User: The target is a bacterial YgjP-like metallopeptidase domain-containing protein.

Target sequence: MNQGYVRMARMLTDIQYDRCKTARARIRGEKLLIRIPLRWPAERKLDAIRRFAAWAEKQKVLPSPSAPPPSLDPAEFSRLVERVNQETFDVPINGVKLGNARYSRLAQVNVKTKNLTFSRFAVAGMPEKALRYLVVHELAHLLVPNHSPAFWQQVALHVPDFRLQRHIAREHYRSAVQRLEG

Starting minibinder: MAAFLSDDQKEKLKEAVESNDFRSIIRPLRGAKNPKELQEAMIFIAILRAEKEANKKGPSRVRVLIYLFFRV

This is the structural model for those sequences.
Amino acid sequence: MNQGYVRMARMLTDIQYDRCKTARARIRGEKLLIRIPLRWPAERKLDAIRRFAAWAEKQKVLPSPSAPPPSLDPAEFSRLVERVNQETFDVPINGVKLGNARYSRLAQVNVKTKNLTFSRFAVAGMPEKALRYLVVHELAHLLVPNHSPAFWQQVALHVPDFRLQRHIAREHYRSAVQRLEG
Amino acid sequence: MAAFLSDDQKEKLKEAVESNDFRSIIRPLRGAKNPKELQEAMIFIAILRAEKEANKKGPSRVRVLIYLFFRV
Repeated sequence: MNQGYVRMARMLTDIQYDRCKTARARIRGEKLLIRIPLRWPAERKLDAIRRFAAWAEKQKVLPSPSAPPPSLDPAEFSRLVERVNQETFDVPINGVKLGNARYSRLAQVNVKTKNLTFSRFAVAGMPEKALRYLVVHELAHLLVPNHSPAFWQQVALHVPDFRLQRHIAREHYRSAVQRLEG
Repeated sequence: MAAFLSDDQKEKLKEAVESNDFRSIIRPLRGAKNPKELQEAMIFIAILRAEKEANKKGPSRVRVLIYLFFRV
């Protein structure tokens, strides 16, 4: 009876738009590689991606959704946060930890202590750009503690499509929590 | 079965992406009733953003990384 909670597999998909004349797809490892003519109308591109997604599903190369999520190495994640900080704001931070939150808070920062906490359920397996957005968002709070226009200007400087990445991060988190409860 | 986004919604999304109107971009995402509808909206939005970037630079290559979700 868990039809609304049916397990979902995910596949990293690399879509290249260029001057080719035909759309094509291939699977290398656990990635789906799609090449689509840049000048096709958006609706035709969407239709092609749908067809390639259906094709990929039939190839039985999808990761198993019943496998436990990969362990996230806290030290490796801390290095990621440090690297993003060095590339962006280069602000002092005191610590980074992975918490077990399963509610709407994907991450948080304590501005006084300069400690950052990220939900391990949010960050595990999160698409790379969405994860970068999440880290940038929390680091930006060390400069601008509220969500004023100045805050979003700082975020947008480093993640121009932050609104899309925010939604992707939230949907990733919701899906991960749902899978655990399900 | 591509009926989730109506032609009107597609046109409104094209305008919203062009003007960076975040409220209008997320409206179809909030209206999705299942993971497949959500995925199609996200794919269409990603296509529109890639087209906008390509139009800024003339003929060029644009690369997008996304996750597709499949029922197993």

Expert: All structures and outcomes here are computed predictions, plausible but untested by experiment.

User: The first step mutates the binder's glutamate 40 to aspartate, phenylalanine 44 to methionine, leucine 65 to methionine and tyrosine 67 to tryptophan. What happens?

Expert: The design ranks lower, so the start remains the working design. Originally, helical Glu40 forms a salt bridge with target Arg50 and Phe44 grazes the target, while the strand's Leu65 and Tyr67 rest on target Asp14 and Arg10 through Leu12, respectively. The mutant cannot be placed reliably, and no single mutation can be blamed.

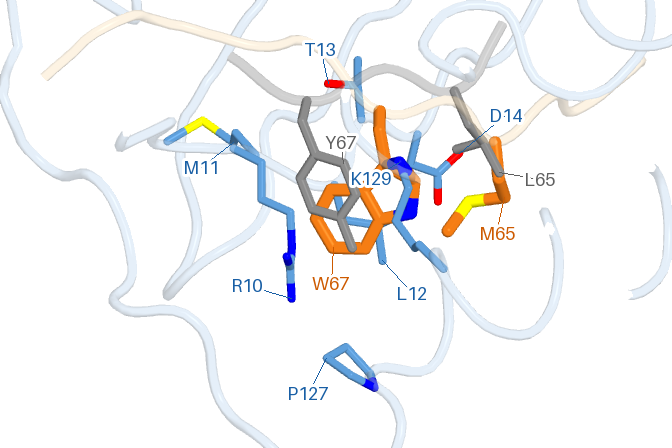
Tyrosine 67 to tryptophan and leucine 65 to methionine near target Arg10 through Asp14, with old side chains gray, new ones orange and target residues blue. The close-ups each come from a single predicted structure, whose polar contacts are dashed; a bond that most other predictions lack is treated as absent in the text.

User: What about phenylalanine 44 to isoleucine alone?

Expert: It is predicted to be harmful, leaving the binding position uncertain. Phe44 only brushes target Ala42 and Leu46, so its ring may matter more for supporting the binder's third helix.

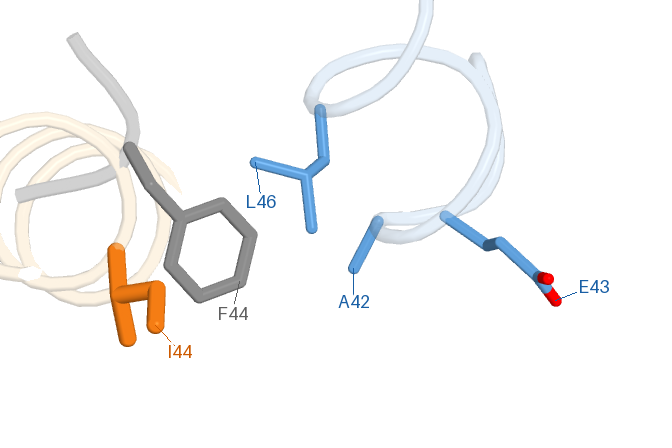
Phenylalanine 44 to isoleucine, near target Ala42, Glu43 and Leu46.

User: And leucine 65 to glycine?

Expert: The modelled interface deteriorates. Leucine lies against target Asp14, whereas glycine just skims Thr13, and binder Arg63 loses its packing on Asp14 too. Glycine's flexibility probably loosens the strand.

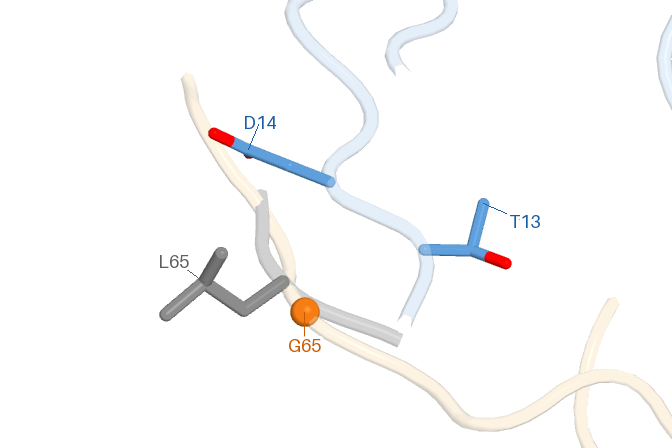
Leucine 65 to glycine, beside target Thr13 and Asp14.

User: Next come lysine 14 to tyrosine, glutamate 40 to tryptophan, arginine 61 to asparagine and leucine 68 to isoleucine.

Expert: The design ranks about the same and is not adopted. Trp40 trades the salt bridge for packing on target Leu46, Ile49, Arg50 and Ala53, while Asn61 gives up arginine's contacts with target Gln16 and Asp18. Tyr14 makes little contact, and Ile68 preserves leucine's. Gains and losses may cancel.

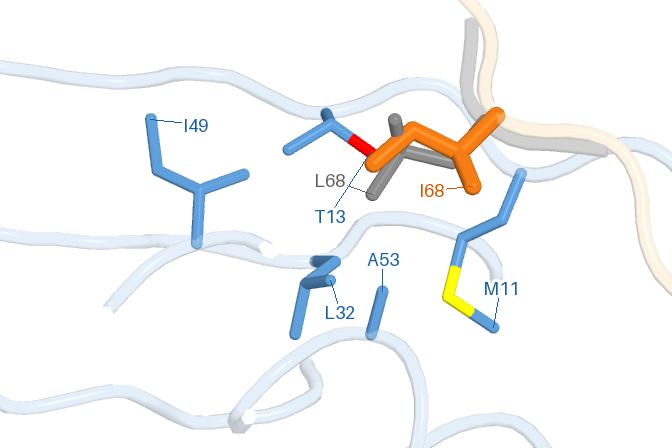
Leucine 68 to isoleucine, among target Met11, Thr13 and Ala53.

User: How does valine 62 to phenylalanine fare?

Expert: The mutant is a poorer predicted binder, with no dependable placement. Val62 begins the strand, packing against target Tyr17 and hydrogen-bonding to its backbone. A ring may be too bulky there.

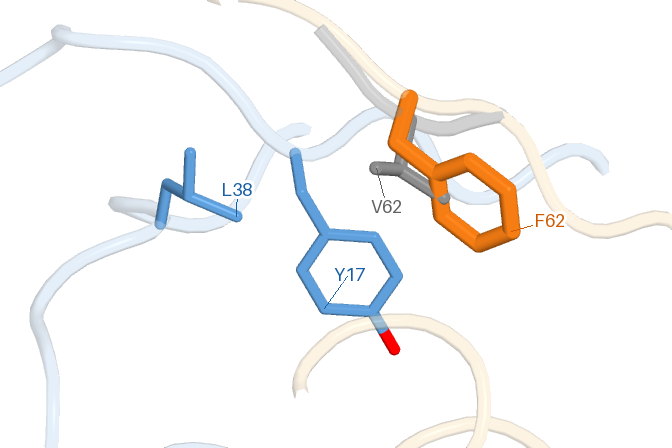
Valine 62 to phenylalanine, near target Tyr17 and Leu38.

User: What about glutamate 18 to aspartate, leucine 65 to arginine, isoleucine 66 to leucine and tyrosine 67 to threonine?

Expert: The design ranks lower and has no clear docking position. Glu18 has no lasting target contact, but the others form a run of strand lying along target Arg10 through Ile15. That stretch is the likelier source of trouble, though the mutations cannot be separated.

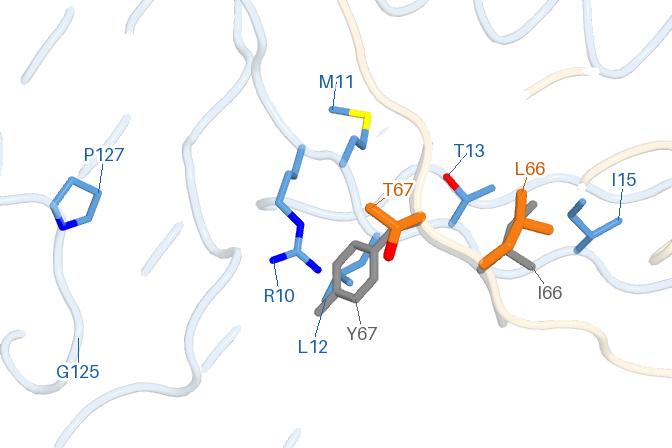
Isoleucine 66 to leucine and tyrosine 67 to threonine, along target Arg10 through Thr13 and Ile15.

User: And phenylalanine 70 to asparagine?

Expert: This is expected to be a weaker binder. Phe70 packs against target Met11, Ala53, Glu57 and Leu62 and hydrogen-bonds to the backbone of Ala9. Asparagine keeps only glancing contacts, probably being too small and polar for this largely hydrophobic patch.

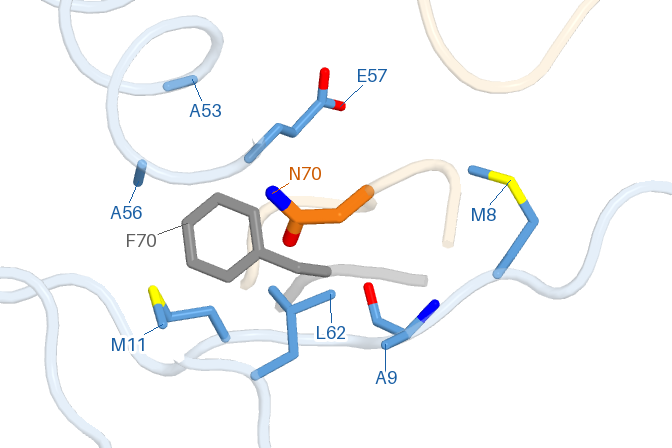
Phenylalanine 70 to asparagine, amid target Met11, Ala53, Glu57 and Leu62.

User: Now take lysine 10 to glutamine, isoleucine 43 to glycine, arginine 49 to isoleucine and phenylalanine 69 to leucine.

Expert: The modelled interface deteriorates severely, and no trustworthy complex emerges. Beforehand, Lys10 touches target Glu43, Ile43 packs on target Leu46 and Ile49, Phe69 rests on target Arg10, and Arg49 has no steady partner. Glycine removes hydrophobic packing and tends to destabilize helices, making it a suspect, though an unproven one.

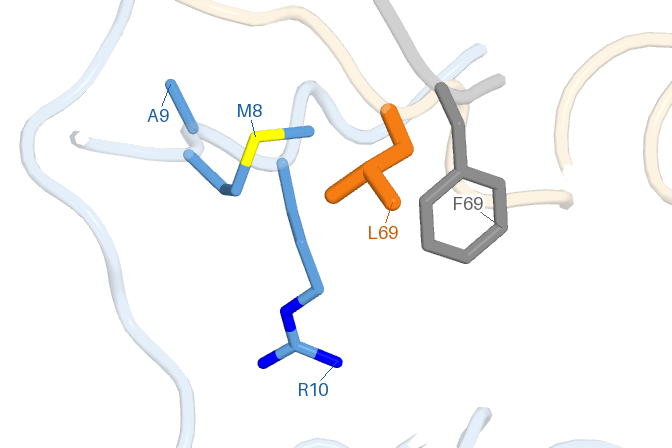
Phenylalanine 69 to leucine, beside target Met8, Ala9 and Arg10.

User: What does alanine 46 to histidine do?

Expert: It is predicted to be helpful and enters the working design. Neither residue at this third-helix position touches the target consistently, so the contacts do not explain the gain.

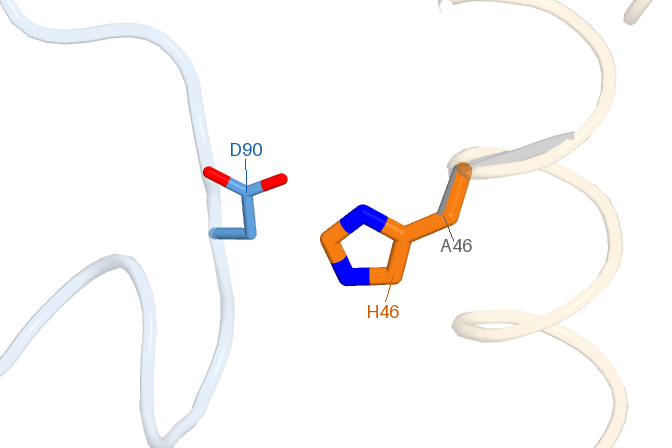
Alanine 46 to histidine with target Asp90, the old binder overlaid on the new pose.

User: And phenylalanine 69 to tyrosine?

Expert: The modelled interface improves, and the mutation is carried forward. Tyrosine keeps the packing on target Arg10 and adds Met8. It seems to preserve a useful flat ring while extending its reach.

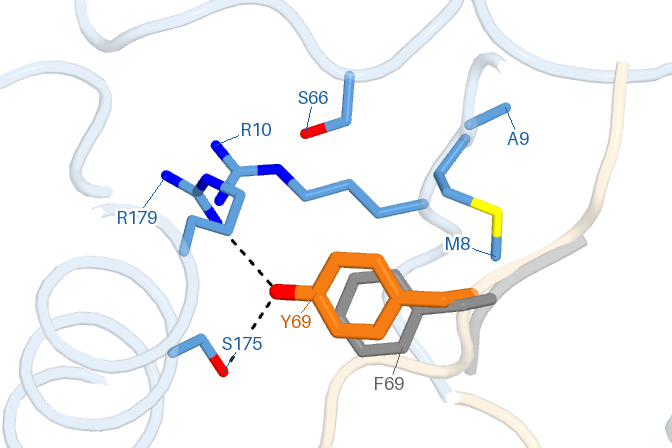
Phenylalanine 69 to tyrosine near target Met8 and Arg10, the old binder overlaid on the new pose.

User: How about valine 64 to tyrosine?

Expert: The design ranks lower. The backbone hydrogen bond to target Ile15 survives and the ring packs on target Tyr17, but the binder shifts. It loses the working design's salt bridge from Lys14 to target Glu43 and Phe44's packing on target Ala42. Accommodating the ring may cost more than it gains.

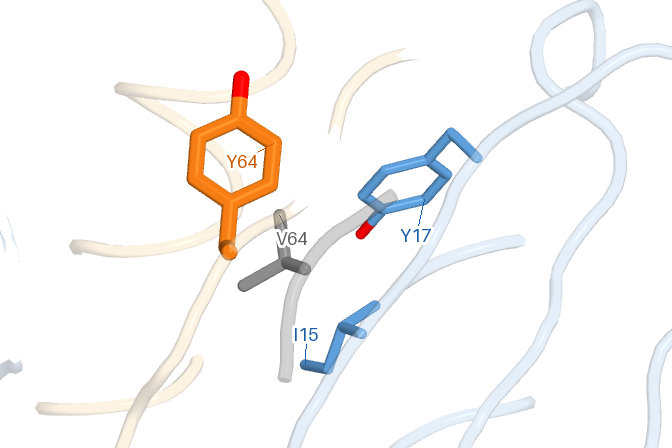
Valine 64 to tyrosine near target Ile15 and Tyr17, the old binder overlaid on the new pose.

User: What happens with arginine 63 to methionine?

Expert: A weaker binder is expected. Methionine packs on target Leu12 and Asp14 but cannot replace arginine's salt bridge to Asp14, and the binder moves. Positive charge appears valuable here.

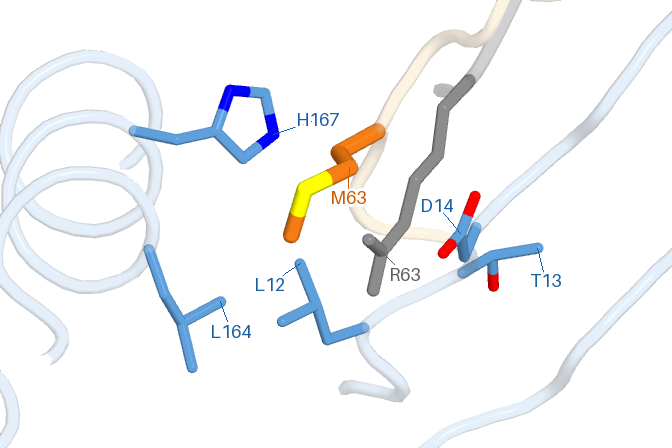
Arginine 63 to methionine near target Leu12 and Asp14, the old binder overlaid on the new pose.

User: And tyrosine 67 to glutamate?

Expert: It is predicted to be harmful. Glutamate gains a salt bridge with target Arg10 but loses tyrosine's packing on Leu12, and the pose changes. Covering that surface seems to matter more than pairing charges.

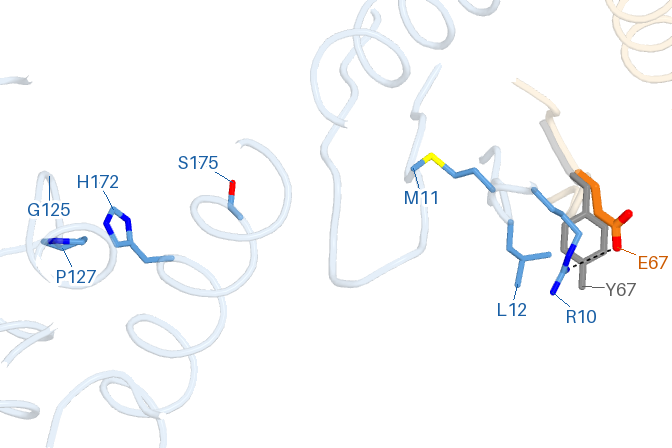
Tyrosine 67 to glutamate, beside target Arg10, Met11 and Leu12.

User: What about tyrosine 69 to isoleucine?

Expert: The result is a poorer predicted binder. Isoleucine retains target Met8 but loses Arg10 as the binder repositions. An aromatic ring probably lies against that arginine better than a branched side chain does.

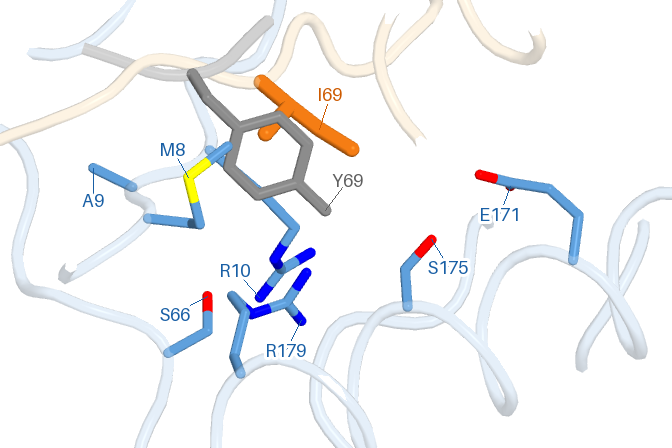
Tyrosine 69 to isoleucine, near target Met8 and Arg10.

User: And lysine 14 to leucine?

Expert: The modelled interface deteriorates. This first-helix lysine pairs with target Glu43, while leucine finds no steady partner. The binder shifts and its Lys10 takes over the salt bridge, apparently without making up the loss.

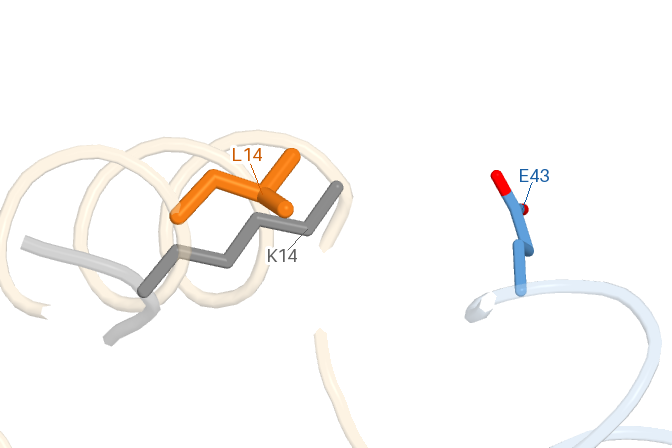
Lysine 14 to leucine, opposite target Glu43.

User: How does proline 59 to leucine fare?

Expert: It ranks higher and joins the working design. In the loop before the strand, proline has no steady contact and leucine merely grazes target Leu38. The binder shifts, bringing Ser60 against target Arg19 while losing some strand packing. A freer loop may help, but the contacts offer little explanation.

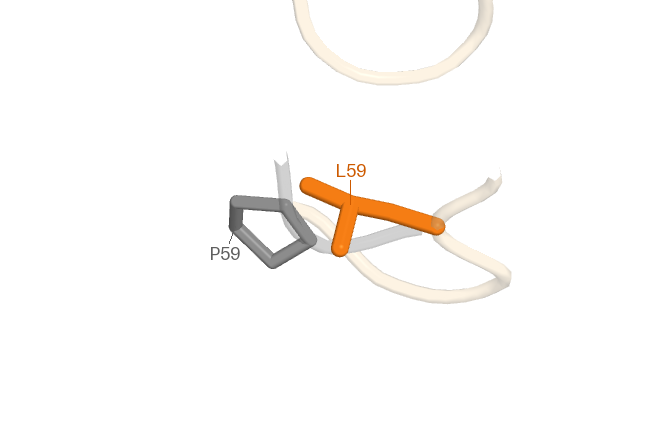
Proline 59 to leucine, with no target residue near enough to draw.

User: What about serine 60 to lysine?

Expert: It is predicted to be harmless but brings no clear gain, so serine stays. Both residues pack on target Arg19, and lysine puts a like charge beside it, perhaps offsetting any benefit from its length.

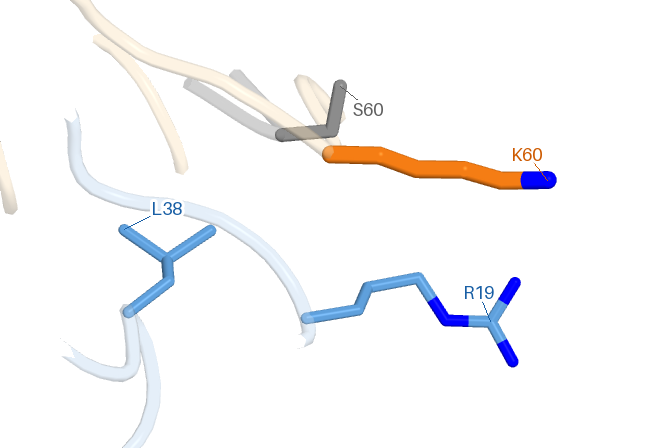
Serine 60 to lysine, near target Arg19 and Leu38.

User: Now combine asparagine 55 to arginine, serine 60 to lysine, isoleucine 66 to leucine and arginine 71 to proline.

Expert: This is expected to be a stronger binder and becomes the working design. As the pose shifts, Pro71 packs on target Met8 where arginine touched Val6, and Tyr69 regains Met8. Leu66 keeps the backbone bond to target Thr13 and packing on Ile15, but no longer packs on Thr13. Position 55 still lacks a steady contact. Lys60 again meets target Arg19; since it was neutral alone, the gain probably involves the other mutations, with none singled out.

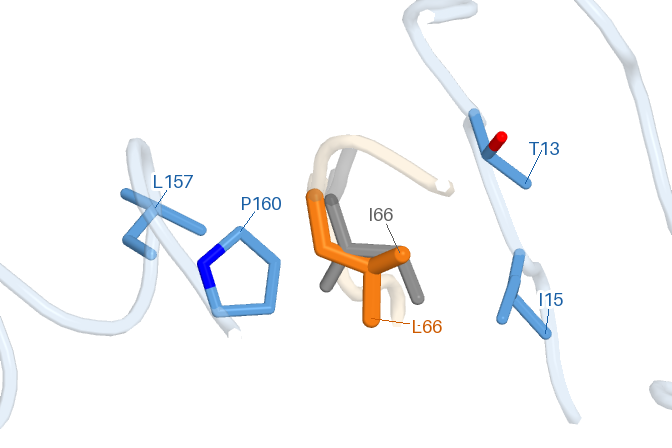
Isoleucine 66 to leucine near target Thr13 and Ile15, the old binder overlaid on the new pose.

User: Which design is best overall?

Expert: That last one, which ranks far higher than the start and has a confidently modelled interface. It carries His46, Arg55, Leu59, Lys60, Leu66, Tyr69 and Pro71.

Its sequence is: MAAFLSDDQKEKLKEAVESNDFRSIIRPLRGAKNPKELQEAMIFIHILRAEKEARKKGLKRVRVLLYLYFPV

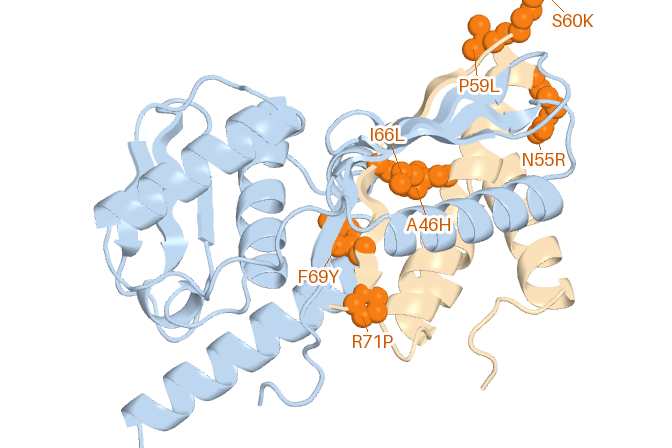
The final complex, with the target pale blue, the binder pale orange and side chains differing from the start as orange spheres.

User: What does this target want from a binder?

Expert: The predictions favor a strand whose even-numbered residues, 62 through 72, hydrogen-bond to the target backbone from Tyr17 back to Arg7. Along it, they favor compact valines at 62 and 64, leucine at 65, aliphatic side chains at 66 and 68, and aromatics at 67, 69 and 70. The tyrosines at 67 and 69 cover target Arg10, while Phe70 sits against target Ala53, Glu57 and Leu62.

Beside the strand, the binder's hydrophobic Ile43, Phe44 and Ile47 meet the target helix spanning Ala42 to Ile49. Positive charges at binder positions 14 and 63 suit target Glu43 and Asp14, and the loop does better with leucine than proline at 59.

The predictions argue against bulky rings at 62 and 64, glycine at 65, removing the positive charge at 14 or 63, and replacing the aromatics at 44, 67, 69 or 70 with smaller side chains, even when that offers a new salt bridge.